An antibody Fv against a DUF7718 protein

A tryptophan, the only one in the site, sits on a strand of our target, a DUF7718 domain-containing protein from Nitrospirota. The site around it mixes aromatic and aliphatic side chains with several glutamates. Every structure here is a computed model, and every binding outcome is a prediction drawn from those models.

Here is the target: MDKEYFLELEEGTIAYIYFKTENGDVVEFVVKLLLMLEGKWHEIMRYDSGHDCPHKDILNINGDVIRKIWYDFLDNGQALTMAITDMKENFEFYKERYQKWLKGN

And here is the starting Fv: VH: QVQLQQWGAGLLKPSETLSLTCAVYGGSFGSASWSWIRQPPGKGLEWIGEIMPNGITKYNPSLKSRVTISVDTSKNQFSLKLSSVTAADTAVYYCARVVVRPSGSILINWGQGTLVTVSS VL: DVVMTQSPLSLPVTPGEPASISCRSSQSLLDIQGNNDLDWYLQKPGQSPQLLIYLVSNRDSGVPDRFSGSGSGTDFTLKISRVEAEDVGVYYCMQSYERPYTFGQGTKVEIK

Folding the sequences together gives this model.
Amino acid sequence: MDKEYFLELEEGTIAYIYFKTENGDVVEFVVKLLLMLEGKWHEIMRYDSGHDCPHKDILNINGDVIRKIWYDFLDNGQALTMAITDMKENFEFYKERYQKWLKGN
Amino acid sequence: QVQLQQWGAGLLKPSETLSLTCAVYGGSFGSASWSWIRQPPGKGLEWIGEIMPNGITKYNPSLKSRVTISVDTSKNQFSLKLSSVTAADTAVYYCARVVVRPSGSILINWGQGTLVTVSS
Amino acid sequence: DVVMTQSPLSLPVTPGEPASISCRSSQSLLDIQGNNDLDWYLQKPGQSPQLLIYLVSNRDSGVPDRFSGSGSGTDFTLKISRVEAEDVGVYYCMQSYERPYTFGQGTKVEIK
């Protein structure tokens, strides 16, 4: 079973969520933090289950991954829940950090 | 405080295309998801589909490829088109806002409803 | 598709007495977050549907505490502890566990 949706965190800031389950277990997921800038949605942070291990990617203004954090102590279901919670609780910090990089601060 | 107002032609002939528009007031448009639901006279509710940010759409398989939901961001409006209508498509059509959660979704701020009658 | 089955389909009630509406799903609505993705809507005569209860048991803003929801997995219940005249209308359960979202057939509550 696949599920795909967007959570509105605030106007102009959304989380994209995709996950796939088999037998009640999360076998694949992607969670992206997206910021609206100049009429386009920009991915500024991503959690995903690629490379057989849950991890978080932090992206710069060029779309390059500048930091990767591995969560090898979590299964995909735990990592998905953590990712959604992180988006809901910390998106203002991630947005503010990204906007400072745009301004060269 | 979000309010939805809807309009469109209420009388169609078989094979025509149903076209309805819903205008959104008092809230965020581009970051939200929007849905259409219908209710045949004297019967229950049927979810038609939704459109999400970035233009992603999900449709009820029962309507197959006859359904198109689209947005006009400049006017804060979204629309429903249902092609090749028959008498079975006679219903009150509602627009609604989708509040998405990690656990499920709810339909709120429903429009006033538009009766669409397909003549036999 | 997840099939939602309500009973009864018609529920005449005497004002001041309790009412109970059953909703059953063709599969478990328990999601990976540990919640059952089951909501209740009320459509009063001549009105659009409105949210009443979300995630089984949470009342929407402004919903009187005489409304309560319970259940898990595949079996869910809406109760009205003391029916009032303003509670008449058609009650629908809806699942949003998977698309397409599906409703029960509706339960018409009316004063006898």
């Amino acid at each position: 079973m696949d599920k795909e949706y967007f959570l509105e965190l605030e106007e102009g800031t959304i989380a994209y969520i995709y996950f796939k389950t088999e037998n009640g277990d999360v076998v694949e997921f992607v969670v992206k933090l997206l910021l609206m800038l100049e009429g386009k949605w920009h991915e500024i942070m991503r959690y995903d289950s690629g490379h057989d291990c849950p991890h978080k990617d932090i992206l710069n203004i060029n779309g390059d991954v500048i930091r990767k954090i591995w969560y090898d102590f979590l299964d995909n279901g735990q990592a998905l829940t953590m990712a959604i919670t992180d988006m809901k609780e910390n998106f203002e910090f991630y947005k503010e950090r990204y906007q400072k990089w745009l301004k060269g601060n | 405080q979000v309010q939805l107002q809807q309009w469109g032609a209420g009388l169609l002939k078989p094979s025509e295309t149903l076209s309805l528009t819903c205008a959104v007031y008092g809230g965020s448009f581009g970051s939200a998801s929007w849905s259409w639901i219908r209710q045949p006279p004297g019967k229950g509710l049927e979810w038609i589909g939704e459109i999400m940010p970035n233009g992603i759409t999900k449709y009820n398989p029962s309507l197959k490829s006859r359904v198109t939901i689209s947005v006009d961001t400049s006017k804060n409006q979204f629309s429903l088109k249902l092609s090749s209508v028959t008498a079975a498509d006679t219903a009150v059509y509602y627009c609604a806002r989708v509040v998405v959660r990690p656990s499920g979704s709810i339909l709120i701020n429903w429009g006033q409803g538009t009766l669409v009658t397909v003549s036999s | 598709d997840v099939v939602m089955t309500q009973s009864p389909l018609s529920l005449p009630v005497t004002p001041g007495e309790p009412a109970s509406i059953s909703c059953r799903s063709s599969q478990s609505l328990l999601d990976i977050q540990g919640n059952n993705d089951l909501d209740w809507y009320l459509q009063k005569p001549g009105q659009s549907p409105q949210l009443l209860i979300y995630l089984v048991s949470n009342r929407d803003s402004g919903v009187p505490d005489r409304f309560s929801g319970s259940g898990s997995g595949t079996d869910f219940t809406l109760k009205i502890s003391r029916v009032e005249a303003e509670d008449v209308g058609v009650y629908y359960c809806m699942q949003s566990y998977e698309r397409p979202y599906t409703f029960g057939q509706g339960t018409k509550v009316e004063i006898k």

Numbering runs sequentially along each chain, not by an antibody scheme. Binder residues are marked heavy or light, and all others are the target's. At the start, the heavy loops cover the stretch from Glu4 to Gly12 and reach Trp41, while the light chain meets Met1 and a nonpolar patch around Phe19. Each trial builds on the best design so far, the incumbent, and is compared with it.

We begin in CDR-H3 with heavy Ser103Thr, which is predicted to enhance affinity greatly. Neither serine nor threonine holds a steady contact with the target in these models, and heavy Ile56 and heavy Val100 actually let go of Phe6. The contacts don't explain the gain, but this variant becomes the incumbent.

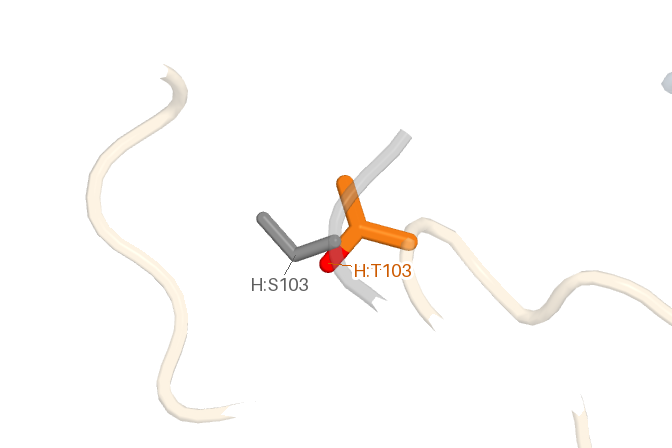
Heavy Ser103Thr has no target residue near enough to draw; close-ups show the old side chain in gray, the new in orange and target residues in blue. The close-ups each come from a single predicted structure, whose polar contacts are dashed; only those that persist from model to model count as bonds in the text.

Following heavy Val100Phe, in the same loop, predicted affinity increases. The valine rested on Leu7, whereas the phenylalanine lies against Tyr5. Heavy Pro102 picks up Leu7 and a backbone hydrogen bond to Tyr5, and heavy Ile56 regains Phe6. Pairing aromatic rings plausibly settles the loop, outweighing the lost contact of heavy Asn54 with Phe6 and the lost salt bridge from light Asp37 to Lys3. We carry it forward.

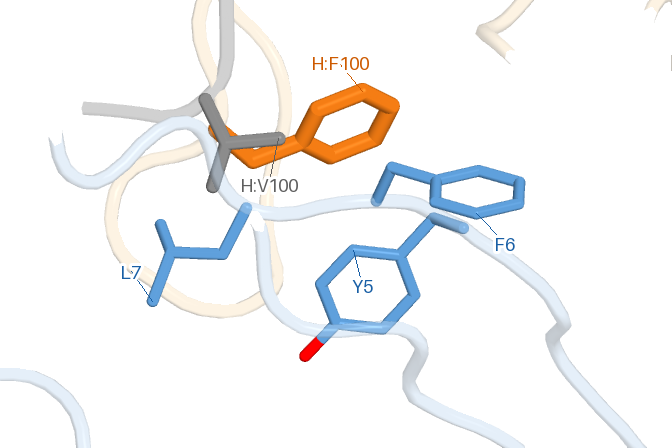
Heavy Val100Phe beside target Tyr5, Phe6 and Leu7.

If I had to sum up the prediction for heavy Ser31Tyr, it would be much worse. This CDR-H1 serine nestles against Glu8 and hydrogen-bonds to the backbone of Gly12. With tyrosine, the model cannot place the binder reliably. I suspect the ring is too big for so close an approach.

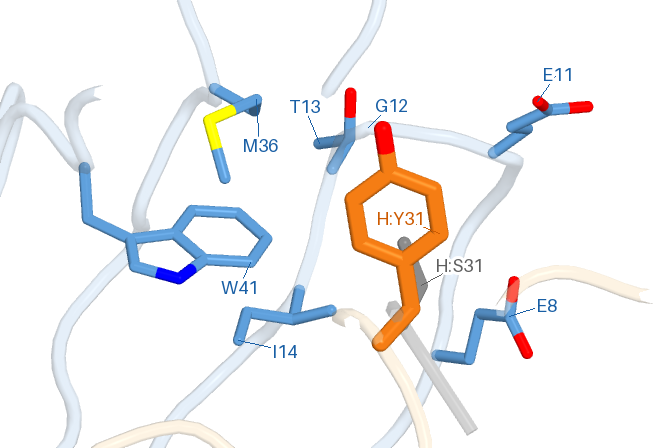
Heavy Ser31Tyr among target Glu8, Gly12, Trp41 and their neighbors.

The heavy Ser28Met variant, also in CDR-H1, is modeled to bind about as tightly as the incumbent. Methionine touches both Glu8 and Glu11 but gives up serine's hydrogen bond to Glu8, and heavy Ser31 slips off that glutamate. It looks like an even trade, so the serine stays.

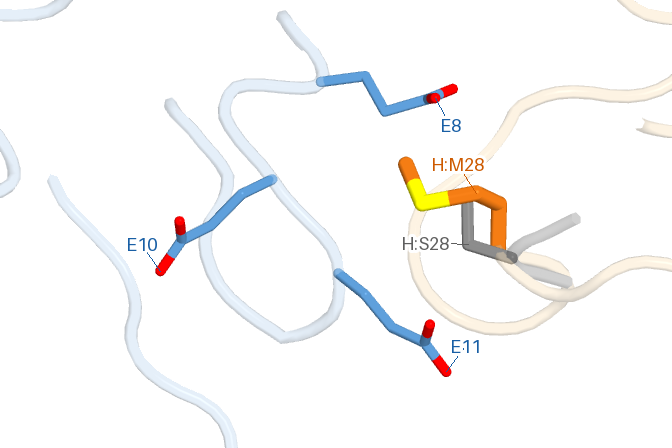
Heavy Ser28Met with target Glu8, Glu10 and Glu11.

Moving to CDR-H2, the calculation for heavy Met52Asp suggests far poorer binding. Methionine lies across Tyr5 and Phe6, and with aspartate no trustworthy complex emerges. A short, charged side chain is probably a poor partner for those rings, especially with Glu4 nearby.

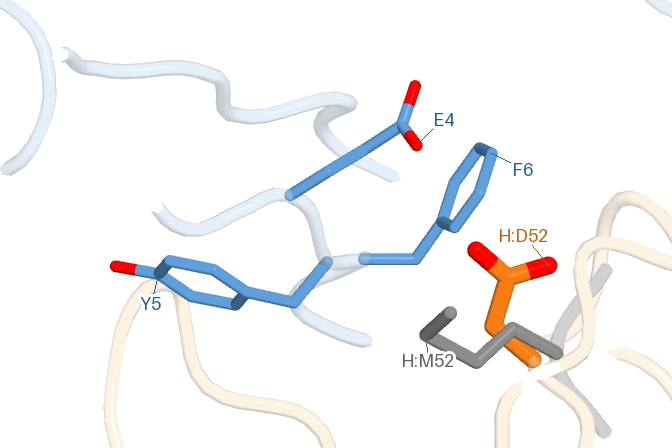
Heavy Met52Asp, overlaid on the earlier design's pose, with target Glu4, Tyr5 and Phe6.

Once heavy Asn54Ile is made in that loop, the binder is expected to grip about as firmly as before. Asparagine only grazes Phe6 and Trp41, while isoleucine sits properly against both, and heavy Ile56 gains Tyr16. However, heavy Arg97 loses its salt bridge to Glu8, and heavy Pro102 loses Ile84 and its bond to Tyr5. These shifts may cancel, and the incumbent stands.

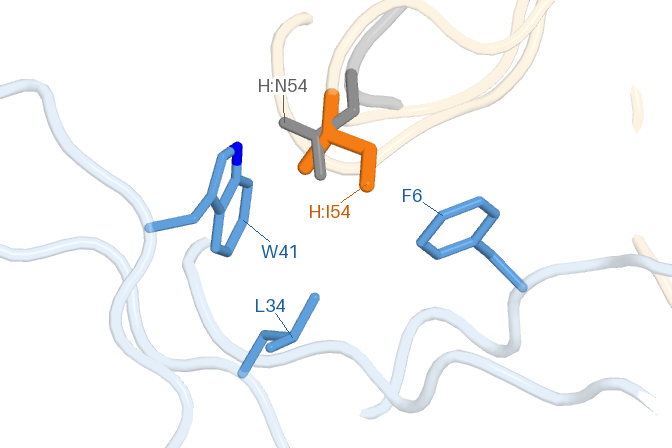
Heavy Asn54Ile facing target Phe6, Leu34 and Trp41.

Heavy Ala32Ser in CDR-H1 with heavy Gly104Ile in CDR-H3 is computed to reduce affinity. The serine turns a faint contact with Glu8 into a hydrogen bond, but the isoleucine finds no steady partner where glycine brushed Lys3. Heavy Thr103, which in the incumbent now leans on Tyr5 and hydrogen-bonds to it, loses both interactions. Bulk next door may disturb it, though we can't separate the replacements.

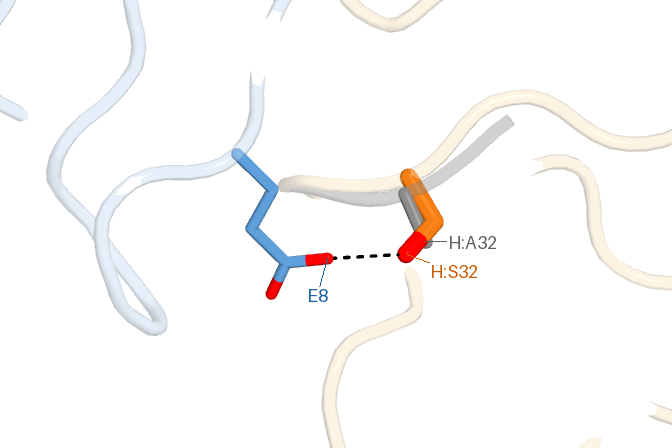
Heavy Ala32Ser next to target Glu8.

With light Tyr97Gly, in CDR-L3, predicted affinity decreases. The tyrosine covers Met1, whereas glycine merely skims Lys3. Removing the ring presumably uncovers a useful piece of nonpolar surface, so we keep the tyrosine.

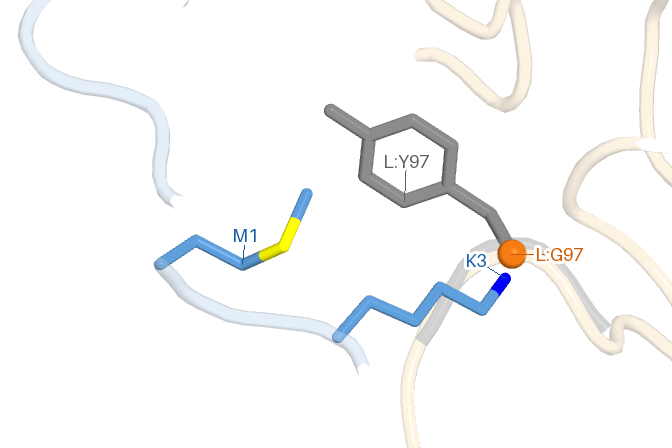
Light Tyr97Gly with target Met1 and Lys3.

For light Ile32Lys, in CDR-L1, my summary of the forecast is far worse. Isoleucine fits against Phe19, Val26 and Leu80. Lysine leaves that patch for Gly24, hydrogen-bonding to its backbone, and several heavy-chain contacts along the first strand disappear. A polar bond at the rim seems a poor substitute for a hydrophobic anchor.

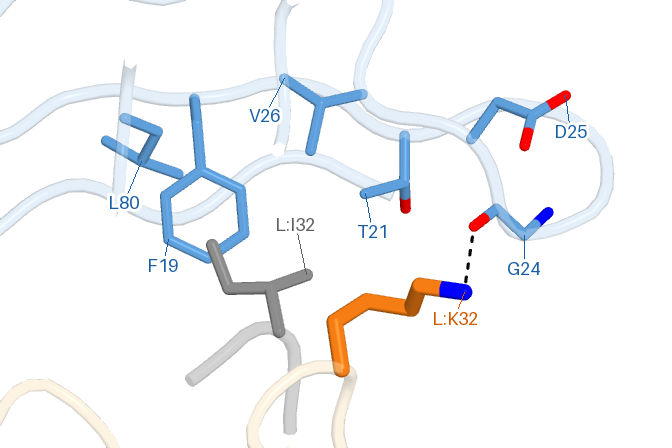
Light Ile32Lys near target Phe19, Gly24, Val26 and Leu80.

The heavy Phe100Met variant is predicted to bind less tightly than the incumbent. Methionine keeps Tyr5 and adds Phe6, yet heavy Pro102 and heavy Thr103 lose their hydrogen bonds to Tyr5, and the latter its backbone bond to Lys3. New light-chain contacts evidently don't compensate. The rigid ring may matter for how it positions the rest of CDR-H3.

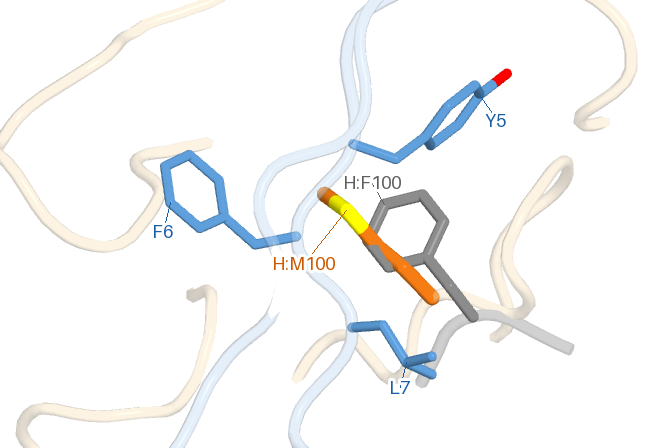
Heavy Phe100Met against target Tyr5, Phe6 and Leu7.

Modeling heavy Met52Thr points to much weaker binding. As with aspartate, the binder finds no dependable placement. Threonine is uncharged, so charge can't be the whole story. More likely, both are too short and polar to span Tyr5 and Phe6 as methionine does.

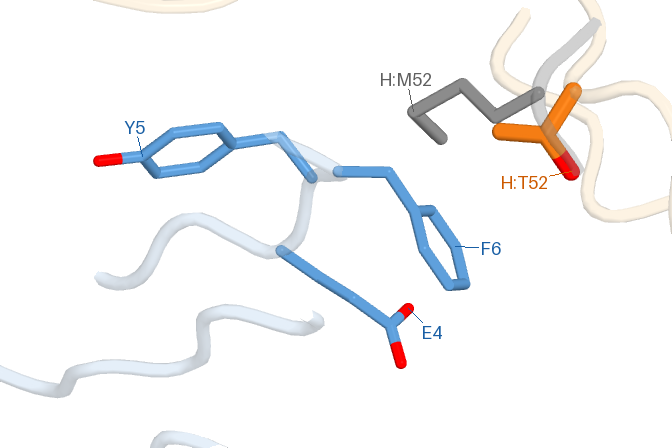
Heavy Met52Thr, superimposed on the earlier design's pose, with target Glu4, Tyr5 and Phe6.

Make heavy Ser31Tyr and heavy Phe100Met together, and the expected grip is far looser. The serine's hold on Glu8 and Gly12 and the ring's contact with Tyr5 give way to a complex too uncertain to read. The tyrosine alone did that earlier, and methionine offers no rescue.

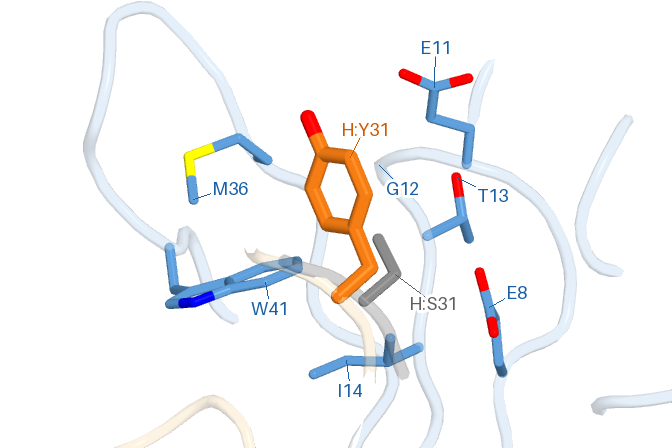
Heavy Ser31Tyr with target residues including Glu8, Gly12 and Trp41.

Heavy Asn54Phe in CDR-H2 with heavy Arg97Lys in CDR-H3 is predicted to enhance affinity. Where asparagine hardly reached Phe6 and Trp41, phenylalanine settles among Phe6, Ile14, Leu34 and Trp41. Lysine preserves the salt bridge to Glu8, while heavy Ser31 now hydrogen-bonds to Glu8 and touches Trp41. Covering that hydrophobic cluster more fully than isoleucine did is an attractive explanation, but neither replacement is tested alone. Both enter the incumbent.

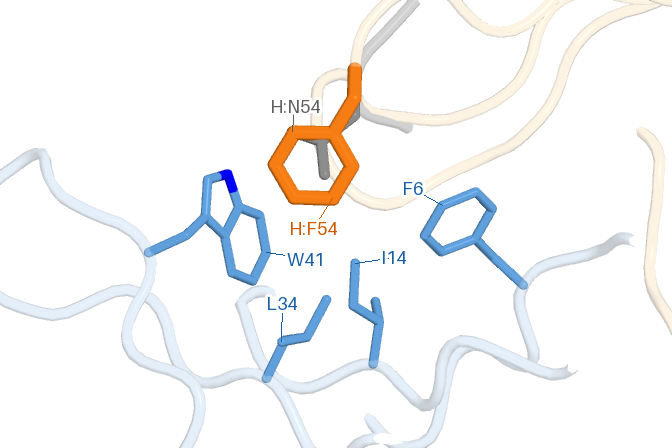
Heavy Asn54Phe amid target Phe6, Ile14, Leu34 and Trp41.

After heavy Met52Leu and heavy Gly104Ser, computed affinity falls. Leucine retains Phe6 but misses Tyr5, and serine, like glycine, only brushes Lys3. Heavy Ser31 also loses its bond to Gly12. The result fits a need for methionine's reach, although the serine may share the blame.

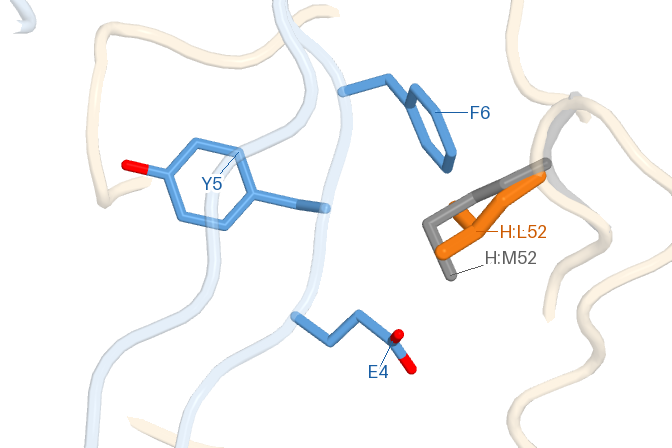
Heavy Met52Leu beside target Glu4, Tyr5 and Phe6.

In a word, the prediction for heavy Lys58Arg with heavy Thr103Ile is worse. Arginine, in CDR-H2, keeps the salt bridge to Glu4. Isoleucine stays against Tyr5 and Phe19, but threonine's hydrogen bond to Tyr5 and its backbone bond to Lys3 vanish, as does the bond from heavy Pro102 to Tyr5. The missing hydroxyl is my suspect, though the pairing leaves that unproven.

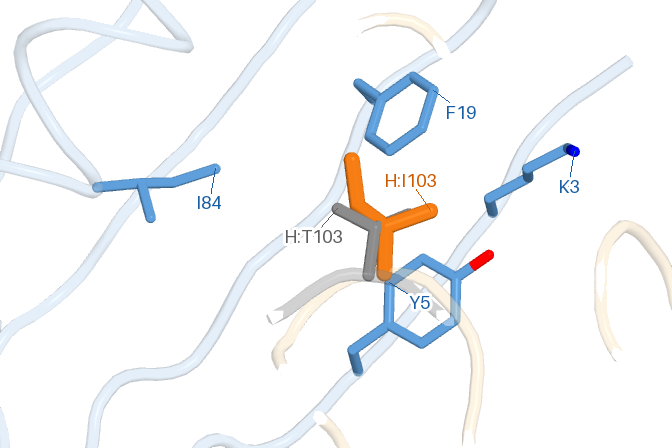
Heavy Thr103Ile with target Lys3, Tyr5, Phe19 and Ile84.

The heavy Pro53Leu variant, in CDR-H2, is modeled to bind more weakly than the incumbent. Leucine keeps proline's contacts with Phe6 and Ile14 and adds Trp41. Meanwhile heavy Ser31 loses its bond to Gly12, and heavy Lys97 its salt bridge to Glu8. Perhaps the larger side chain nudges the neighboring loops out of position.

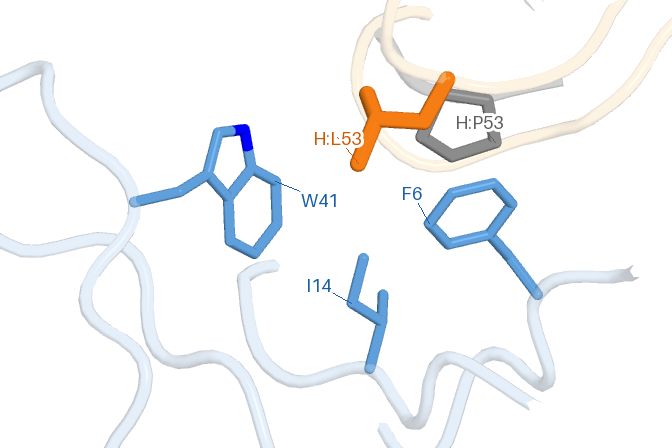
Heavy Pro53Leu near target Phe6, Ile14 and Trp41.

Evaluating heavy Phe54Ile with heavy Gly104Tyr suggests much poorer binding. Isoleucine holds Phe6 and Trp41 but relinquishes Ile14 and Leu34, and the tyrosine scarcely meets Tyr5. Heavy Met52 loses Tyr5, and heavy Ser31 loses Trp41 and its hydrogen bond to Glu8. Thinner coverage of the cluster and crowding in CDR-H3 could both contribute.

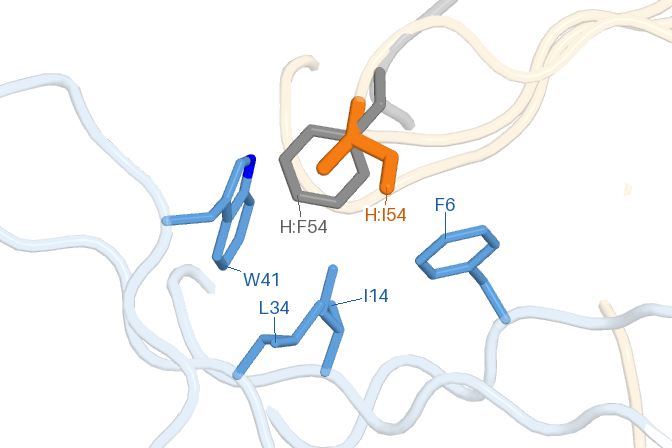
Heavy Phe54Ile facing target Phe6, Ile14, Leu34 and Trp41.

With heavy Phe100Thr in place, the binder is expected to hold the target more loosely. Threonine still touches Tyr5 and adds a hydrogen bond to the Phe6 backbone. But heavy Pro102 loses Leu7, heavy Ser31 its bond to Gly12, and heavy Thr103 its bond to Tyr5. As with methionine, dropping the ring seems to unsettle the loop.

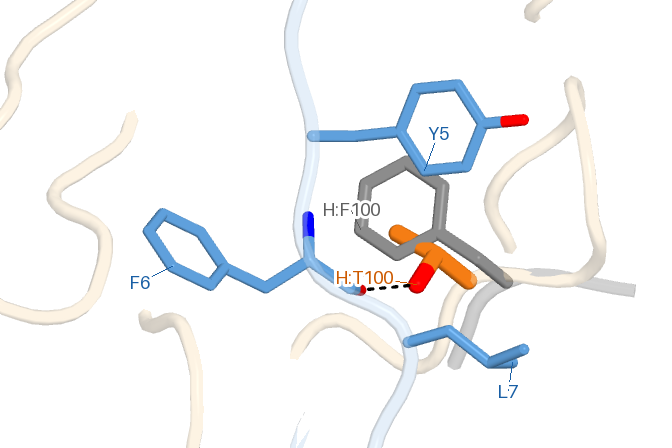
Heavy Phe100Thr alongside target Tyr5, Phe6 and Leu7.

The best design, then, carries heavy Asn54Phe, heavy Arg97Lys, heavy Val100Phe and heavy Ser103Thr. It is predicted to bind far better than the start, and its interface is modeled with confidence.

Its sequence is: VH: QVQLQQWGAGLLKPSETLSLTCAVYGGSFGSASWSWIRQPPGKGLEWIGEIMPFGITKYNPSLKSRVTISVDTSKNQFSLKLSSVTAADTAVYYCAKVVFRPTGSILINWGQGTLVTVSS VL: DVVMTQSPLSLPVTPGEPASISCRSSQSLLDIQGNNDLDWYLQKPGQSPQLLIYLVSNRDSGVPDRFSGSGSGTDFTLKISRVEAEDVGVYYCMQSYERPYTFGQGTKVEIK

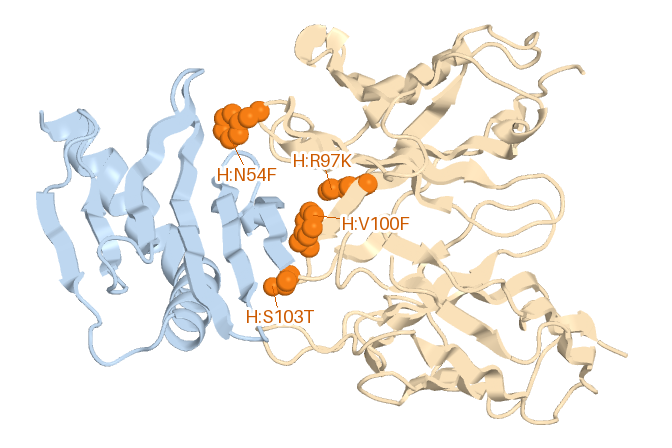
The final complex, with the target pale blue, the binder pale orange and side chains that differ from the start as orange spheres.

So what does this target want? The predictions favor nonpolar cover for its aromatic residues. That means a long, flexible methionine at heavy 52 across Tyr5 and Phe6, and a phenylalanine at heavy 100 against Tyr5. With less certainty, it means another phenylalanine at heavy 54 in the Trp41 cluster. On the light chain, they favor isoleucine at 32 against Phe19 and Leu80, and tyrosine at 97 over Met1.

Around that core, the favored design has a threonine at heavy 103 bonding to Tyr5, a small serine at heavy 31 by Glu8 and Gly12, and proline at heavy 53. Positive charges at heavy 58 and heavy 97 meet Glu4 and Glu8, while heavy 28 tolerates either serine or methionine.

The predictions argue against a bulky ring at heavy 31, short polar residues at heavy 52 and a charge at light 32. Glycine is the cautious choice at heavy 104, though its replacements are only tested in pairs. And be wary of an added contact that costs the neighbors their hydrogen bonds, because in these models that trade does not pay.